Mutating a minibinder against a DUF1579 domain-containing protein

The target was a DUF1579 domain-containing protein from Pseudomonadota.

Target sequence: MSSHIIAAAAALALAGCASAQAQTAAPAPPPCTTAEFHQMDFWLGDWDGRWDASPSMPAGQGRNIITREYGGCVIQEAFTGDASTGDLIGHSVSTYDAPSQRWRQTWVDNQGGYYALIGGPEGDDFILHLHRPRDNVLVQRMVFEDITPQAFTWRWQRTPDAGATWADQWVIQYTRRAPG

Starting binder sequence: MRYTQEELDEAVDHAREQGADKMTAAEIDELVVKLAVENGFSIGKHAPQYMGDFLDDVQDRLAE

Modelled complex:
Amino acid sequence: MSSHIIAAAAALALAGCASAQAQTAAPAPPPCTTAEFHQMDFWLGDWDGRWDASPSMPAGQGRNIITREYGGCVIQEAFTGDASTGDLIGHSVSTYDAPSQRWRQTWVDNQGGYYALIGGPEGDDFILHLHRPRDNVLVQRMVFEDITPQAFTWRWQRTPDAGATWADQWVIQYTRRAPG
Amino acid sequence: MRYTQEELDEAVDHAREQGADKMTAAEIDELVVKLAVENGFSIGKHAPQYMGDFLDDVQDRLAE
């Protein structure tokens, strides 16, 4: 064995050990690359939003710019609304949490808004429920539905009956802005 | 500020005056939205999802 022939046998042993160790260890996959991290890819892009008048707001329009950031781990949103929203400017970040198999979003804006939402795909839709900071039974959510490569409907909804029925608070028709 | 404590108090008082203990949650919500718009509450000048937060706070106060 010995030992100190190990400098010459260490050259051979290093070559042999390096080959064996390289064969036994696969590189870790890059983070945030499994299929689930792409479940919000429909949302990526530059969007024009429009909404009809409702009891709580006039008709209006806005723009939403959605990008993939942080090596693919984060979907970032930059929203701008018109005067019908009180000139809302907001930003969100959304991430997929693999251990819980859920998407999480945090929203902040120029009106003092702060939301934390949790959810994910539901059939052909994507739904994020407001994290409940209160003990009451009333909850709110956003719904992405009628999703195509060029358009989707977005709803902010509230339930007065623990999810048995959902009432629209804001309905946006999004269309993808043409390049250029 | 999306709404003040004074606006919340006014909405709660109005709902109680109108008989909120005999109304559904949806009827109370409709009443409060109408009040907020008619009285020019700050919440009526903000993004519509924040009306939902105001309504939740009114309902919480009525349940106390």

All structures and binding outcomes described here were computed rather than measured.

1. Note that p.Asp29Glu was expected to weaken the complex with the target. Asp29, in the binder's second helix, had formed a salt bridge with target Arg158. Glutamate kept the charge but added a methylene, so reach may have mattered, although the mutant could not be placed reliably enough to tell. The starting sequence remained the working design.

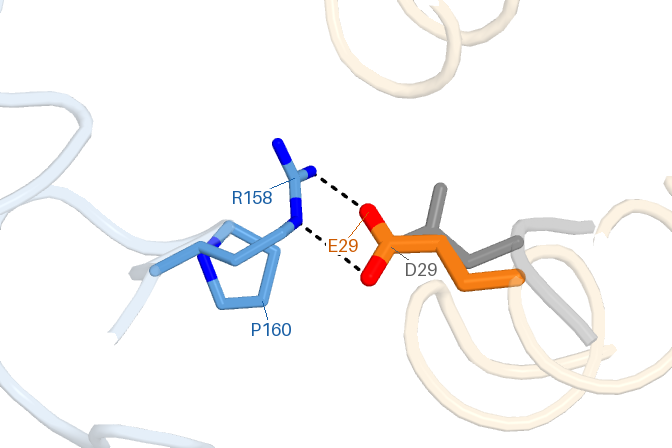
The p.Asp29Glu site, with the old side chain in gray, the new one in orange, and target Arg158 and Pro160 in blue. Each close-up shows one of several predicted models, with close polar atoms joined by dashes; only those that persist from model to model count as bonds in the text.

2. What p.His46Ile did to predicted binding was leave it about as it was. Histidine and isoleucine both rested against target Gln111, suggesting that this binder loop position did not need the imidazole ring. The working design kept His46.

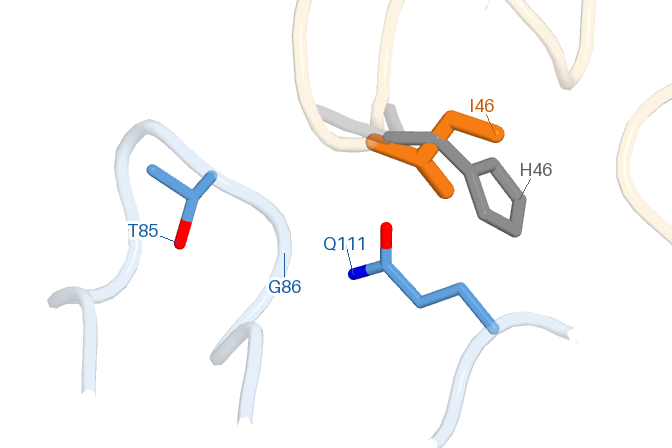
The p.His46Ile site with target Thr85, Gly86 and Gln111.

3. When p.Ala47Asp and p.Leu55Ile were made together, predicted binding fell sharply. The binder's loop residue Ala47 had lain against target Leu88, its backbone hydrogen-bonded to target Thr85 and Gln111, while Leu55 in the third helix had leaned on target Arg158. A carboxylate beside a leucine could have been costly, but the mutant's placement was uncertain and neither mutation was tested alone. Both were dropped.

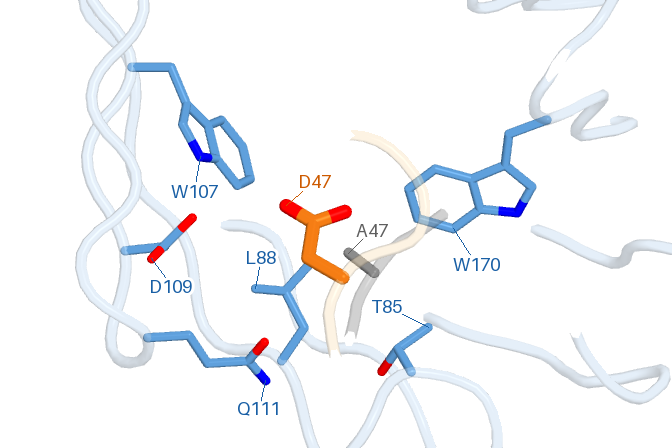
The p.Ala47Asp site with target Thr85, Leu88, Asp109 and Gln111.

4. The pair p.Ala47His and p.Asp53Gln was expected to weaken the complex. Asp53, in the binder's third helix, had hydrogen-bonded to target Tyr115 and Gln140. Glutamine removed its charge, while histidine added bulk to the loop near target Leu88. Either could have hurt, and no dependable model of the complex emerged to separate them. Neither was kept.

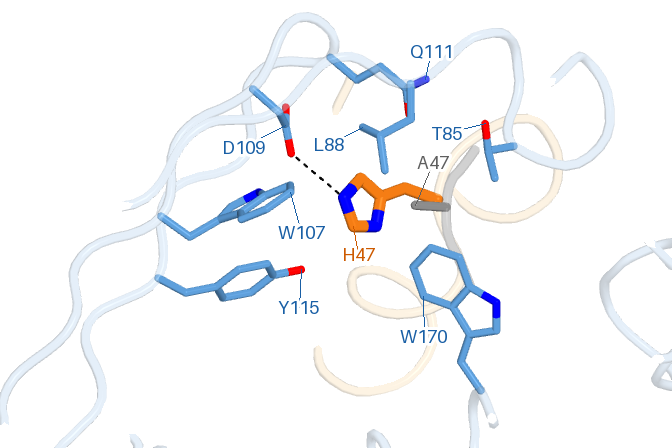
The p.Ala47His site with target Thr85, Leu88, Trp107 and Gln111.

5. What p.Asp56Gln did to predicted binding was strengthen it greatly. In the binder's third helix, Asp56 had made a salt bridge with target Arg158 and a hydrogen bond with target Gln140. Glutamine instead hydrogen-bonded to that arginine and reached target Val139. A longer, neutral amide apparently suited the site better than a short acid, even at the price of an ion pair. This mutant became the working design.

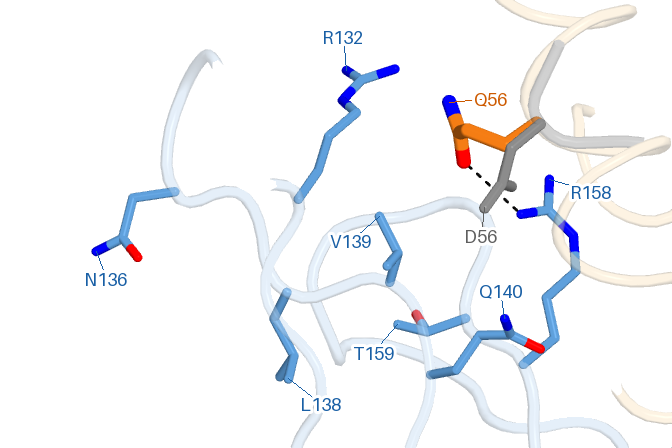
The p.Asp56Gln site with target Val139, Gln140 and Arg158.

6. With p.Lys45His in the binder, predicted binding stayed roughly level. Both side chains only grazed target Thr85 and Gly86, so this loop position probably had little to gain or lose from the exchange. Lys45 was retained.

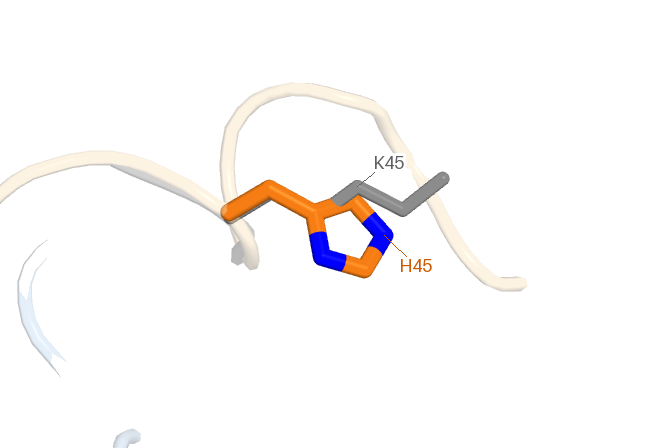
The p.Lys45His site, with no target residue near enough to be drawn.

7. Note that p.Asp53Ser was expected to weaken the complex severely. Serine gave up the hydrogen bonds to target Tyr115 and Gln140, probably because it was too short to replace the carboxylate. Elsewhere, binder Gln49 lost its backbone hydrogen bond to target Tyr115, binder Tyr50 lost its bond to target Trp107, and binder Val33 came away from target Ser56. Asp53 stayed.

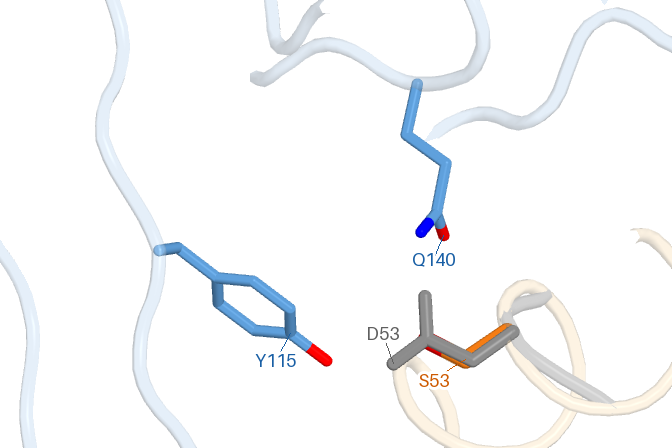
The p.Asp53Ser site with target Tyr115 and Gln140.

8. What p.Gln56Thr did to modelled binding was weaken it. Threonine still hydrogen-bonded to target Arg158 but lay against target Arg132 instead of Val139. A new bond from the backbone of binder Gly52 to target Arg158 did not make up the difference. Neutrality alone therefore seemed insufficient without glutamine's length, and Gln56 was kept.

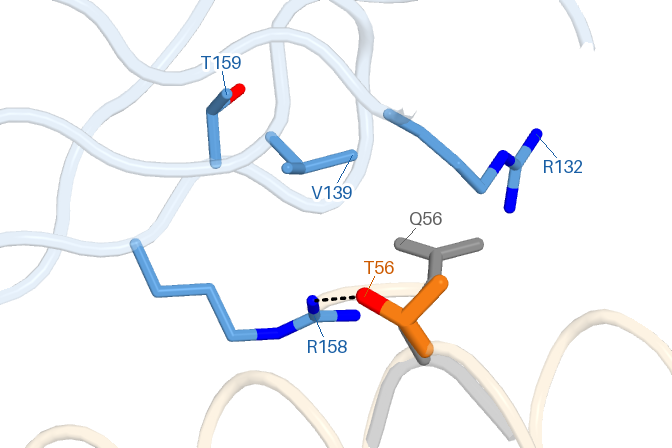
The p.Gln56Thr site with target Arg132, Val139 and Arg158.

9. When p.Pro48His and p.Gln49Tyr were introduced at the start of the third helix, predicted binding dropped steeply. Histidine only skimmed target Met57 and Trp170, where proline had fitted closely. Tyrosine kept glutamine's packing with target Tyr115, Trp156 and Trp170 and added Trp107. Among other shifts, binder Arg2 lost its hydrogen bonds to the target backbone at Gln111 and Gly112. The two larger rings may have unseated the binder, but their effects could not be separated. Both were discarded.

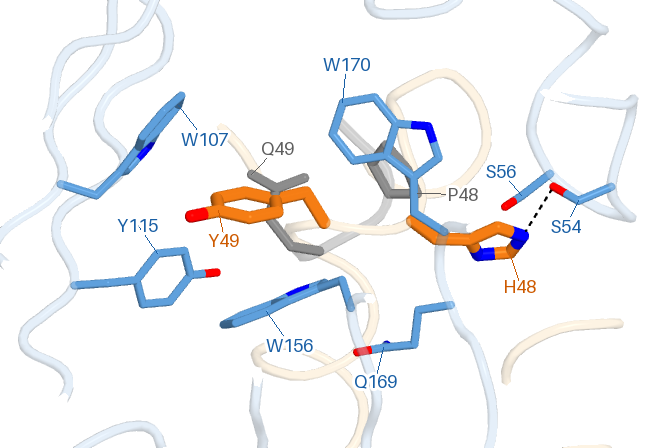
The p.Pro48His and p.Gln49Tyr sites with target Trp107, Tyr115, Trp156 and Trp170.

10. The mutation p.Asp53Leu was expected to weaken the complex. Leucine's side chain could not hydrogen-bond and merely brushed target Leu130 and Gln140. Binder Gln49 again lost its backbone bond to target Tyr115, and binder Val33 its contact with target Ser56. Together with the serine mutant, this suggested a need for a hydrogen-bond acceptor of suitable reach. The working design kept Asp53.

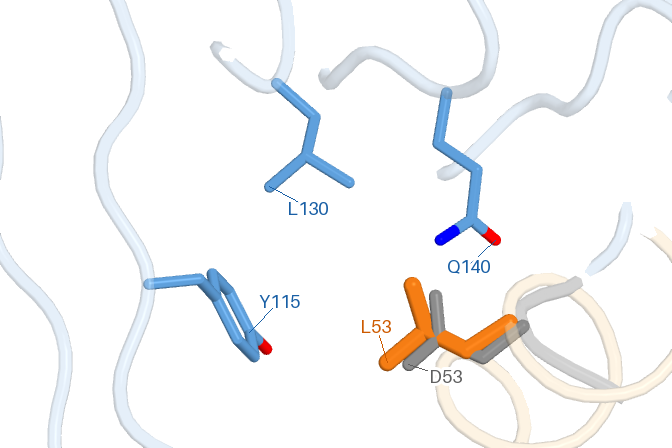
The p.Asp53Leu site with target Tyr115, Leu130 and Gln140.

11. What p.Pro48Phe did to computed binding was reduce it. Phenylalanine preserved proline's contacts with target Met57 and Trp170 and added Ser56 and Gln169, yet binder Arg2 again lost its bonds to the target backbone. Compact, rigid proline often suits a helix's first turn, and here it may have positioned the binder better than a large ring could. Pro48 remained.

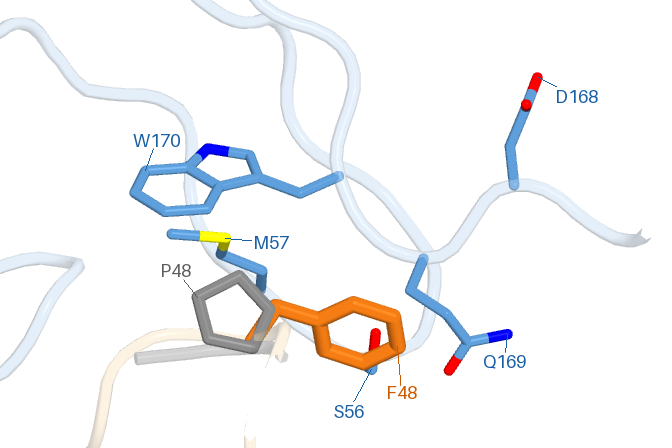
The p.Pro48Phe site with target Ser56, Met57, Gln169 and Trp170.

12. When p.Gly44Val was made in the binder's loop, predicted binding went up. The contacts did not explain this, since both residues made only glancing contact with target Ser56. Valine allows fewer backbone conformations than glycine and might have steadied the loop. Val44 joined Gln56 in the working design.

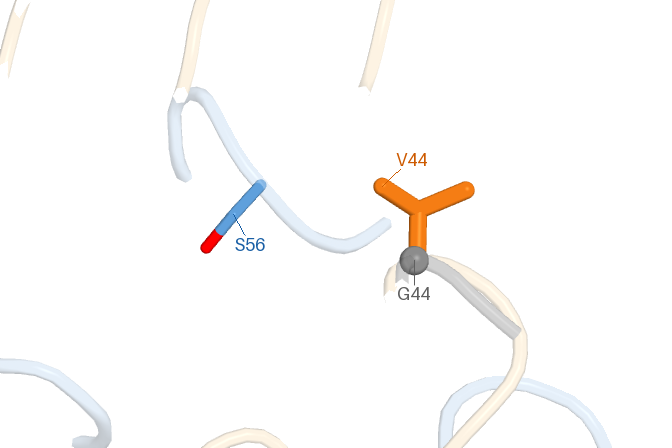
The p.Gly44Val site with target Ser56.

13. Note that the reversion p.Gln56Asp was expected to weaken the complex greatly. Aspartate formed salt bridges with target Arg132 and Arg158 and a hydrogen bond with Gln140. However, the contact with target Val139 disappeared, as did the backbone bond from binder Gln49 to target Tyr115. The ion pairs perhaps failed to repay the cost of stripping water from a charged group. Gln56 was retained.

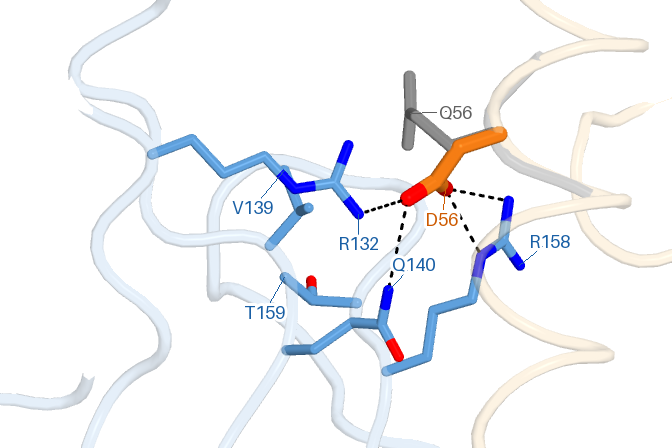
The p.Gln56Asp site with target Arg132, Val139, Gln140 and Arg158.

14. What p.Arg2Ser and p.Tyr50Trp together did to predicted binding was weaken it severely. Serine, near the binder's N terminus, lost arginine's bonds to the backbone of target Gln111 and Gly112. Tryptophan, lacking tyrosine's hydroxyl, lost the hydrogen bonds to target Trp107 and Asp109 and lay along Gln111, Gly112 and Gly113. Binder Gln49 and Asp53 also each lost a contact with target Tyr115. Either mutation could have been responsible, and neither was carried forward.

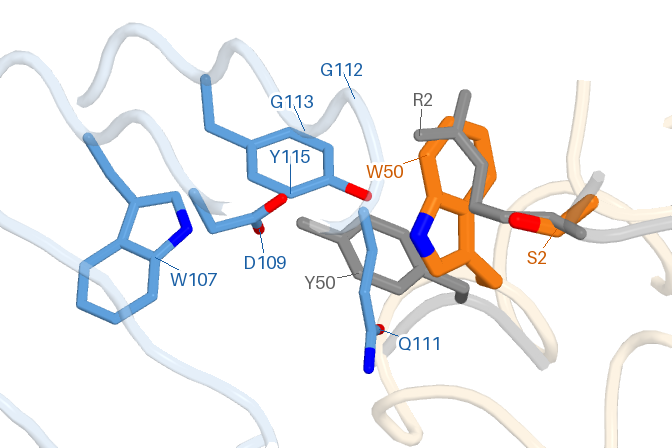
The p.Arg2Ser and p.Tyr50Trp sites with target Trp107, Asp109, Gln111 and Gly112.

15. With p.Asp29Pro and p.Pro48Leu in the binder, modelled binding fell a long way. The first removed the charge that paired with target Arg158 and put a potential helix breaker in the second helix. The other replaced the ring that met target Met57 and Trp170. Both were plausible causes, but the mutant had no trustworthy bound arrangement to inspect. The working design was unchanged.

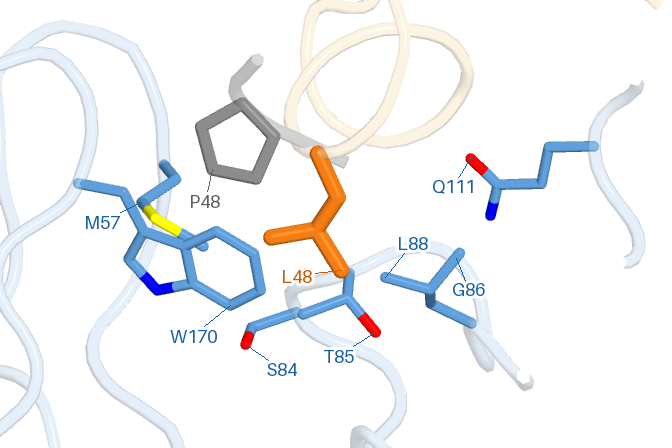
The p.Pro48Leu mutation laid onto the earlier design's pose, with target Met57, Leu88 and Trp170.

16. The mutation p.Gln59Glu was expected to weaken the complex. At this third-helix position, both amide and acid were only marginally in contact with target Arg158, so the contacts offered no explanation. Placing a negative charge near an arginine did not guarantee a gain, and Gln59 stayed.

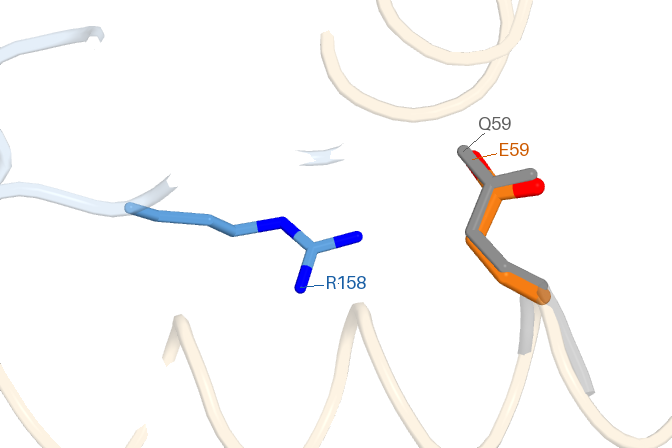
The p.Gln59Glu site with target Arg158.

17. What p.Ala26Val and p.Gln49Ile did to predicted binding was strengthen it. In the second helix, alanine had lightly touched target Pro160, and valine extended this faint contact to Asp161 and Thr165. Isoleucine sat against target Tyr115, Trp156 and Trp170 as glutamine had, while its backbone kept the bond to Tyr115 and exchanged Gln140 for Trp156. Binder Tyr50 also settled against target Asp109. A nonpolar side chain plausibly suited the aromatic surroundings of position 49, but the gain could be credited only to the pair. Both mutations were kept.

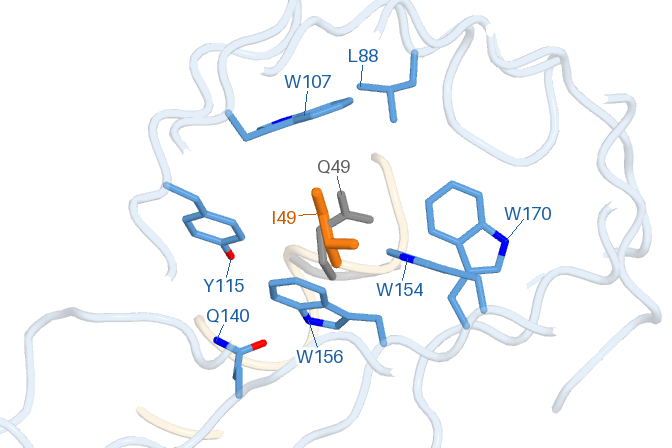
The p.Gln49Ile site with target Tyr115, Gln140, Trp156 and Trp170.

The best design overall carried p.Ala26Val, p.Gly44Val, p.Gln49Ile and p.Asp56Gln. It was predicted to bind far better than the starting binder, and its interface was modelled with confidence.

Final binder sequence: MRYTQEELDEAVDHAREQGADKMTAVEIDELVVKLAVENGFSIVKHAPIYMGDFLQDVQDRLAE

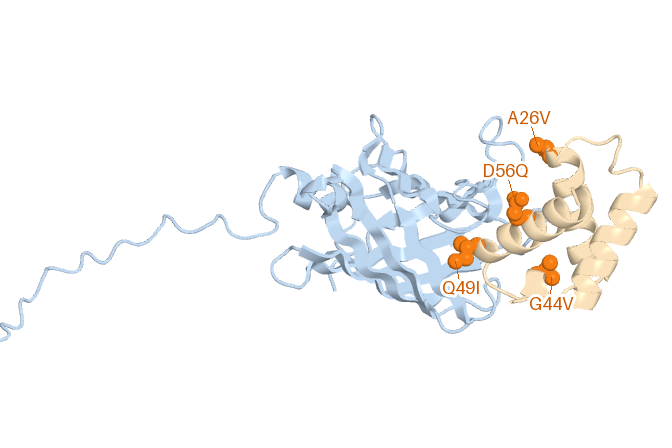
The whole final complex, with the target in pale blue, the binder in pale orange, and side chains that differ from the start as orange spheres.

The predictions favored a binder that presented its loop and third helix to the target's aromatic patch of Trp107, Tyr115, Trp156 and Trp170. On the binder, that meant small Ala47, compact Pro48, nonpolar Ile49, and the hydrogen-bonding side chains of Tyr50 and Asp53. Single mutations supported the choices at 48 and 53, whereas those at 47, 49 and 50 rested on double mutants.

Around target Arg158, the predictions favored a short acid at binder position 29 and a long, neutral amide at 56, with Leu55 alongside. In the final model, Gln56 lay against that arginine rather than target Val139, so the valine contact was probably not its whole advantage. Binder Arg2 held the target backbone, binder Asp60 paired with target Arg134, and valine was preferred to glycine at binder position 44. Positions 45 and 46 each tolerated the one substitution tried. The changes to avoid, by these predictions, were bulky rings at 48, loss of the hydrogen bonds at 53, a longer acid at 29, threonine at 56, and acids at 56 or 59, however inviting the nearby target arginines looked.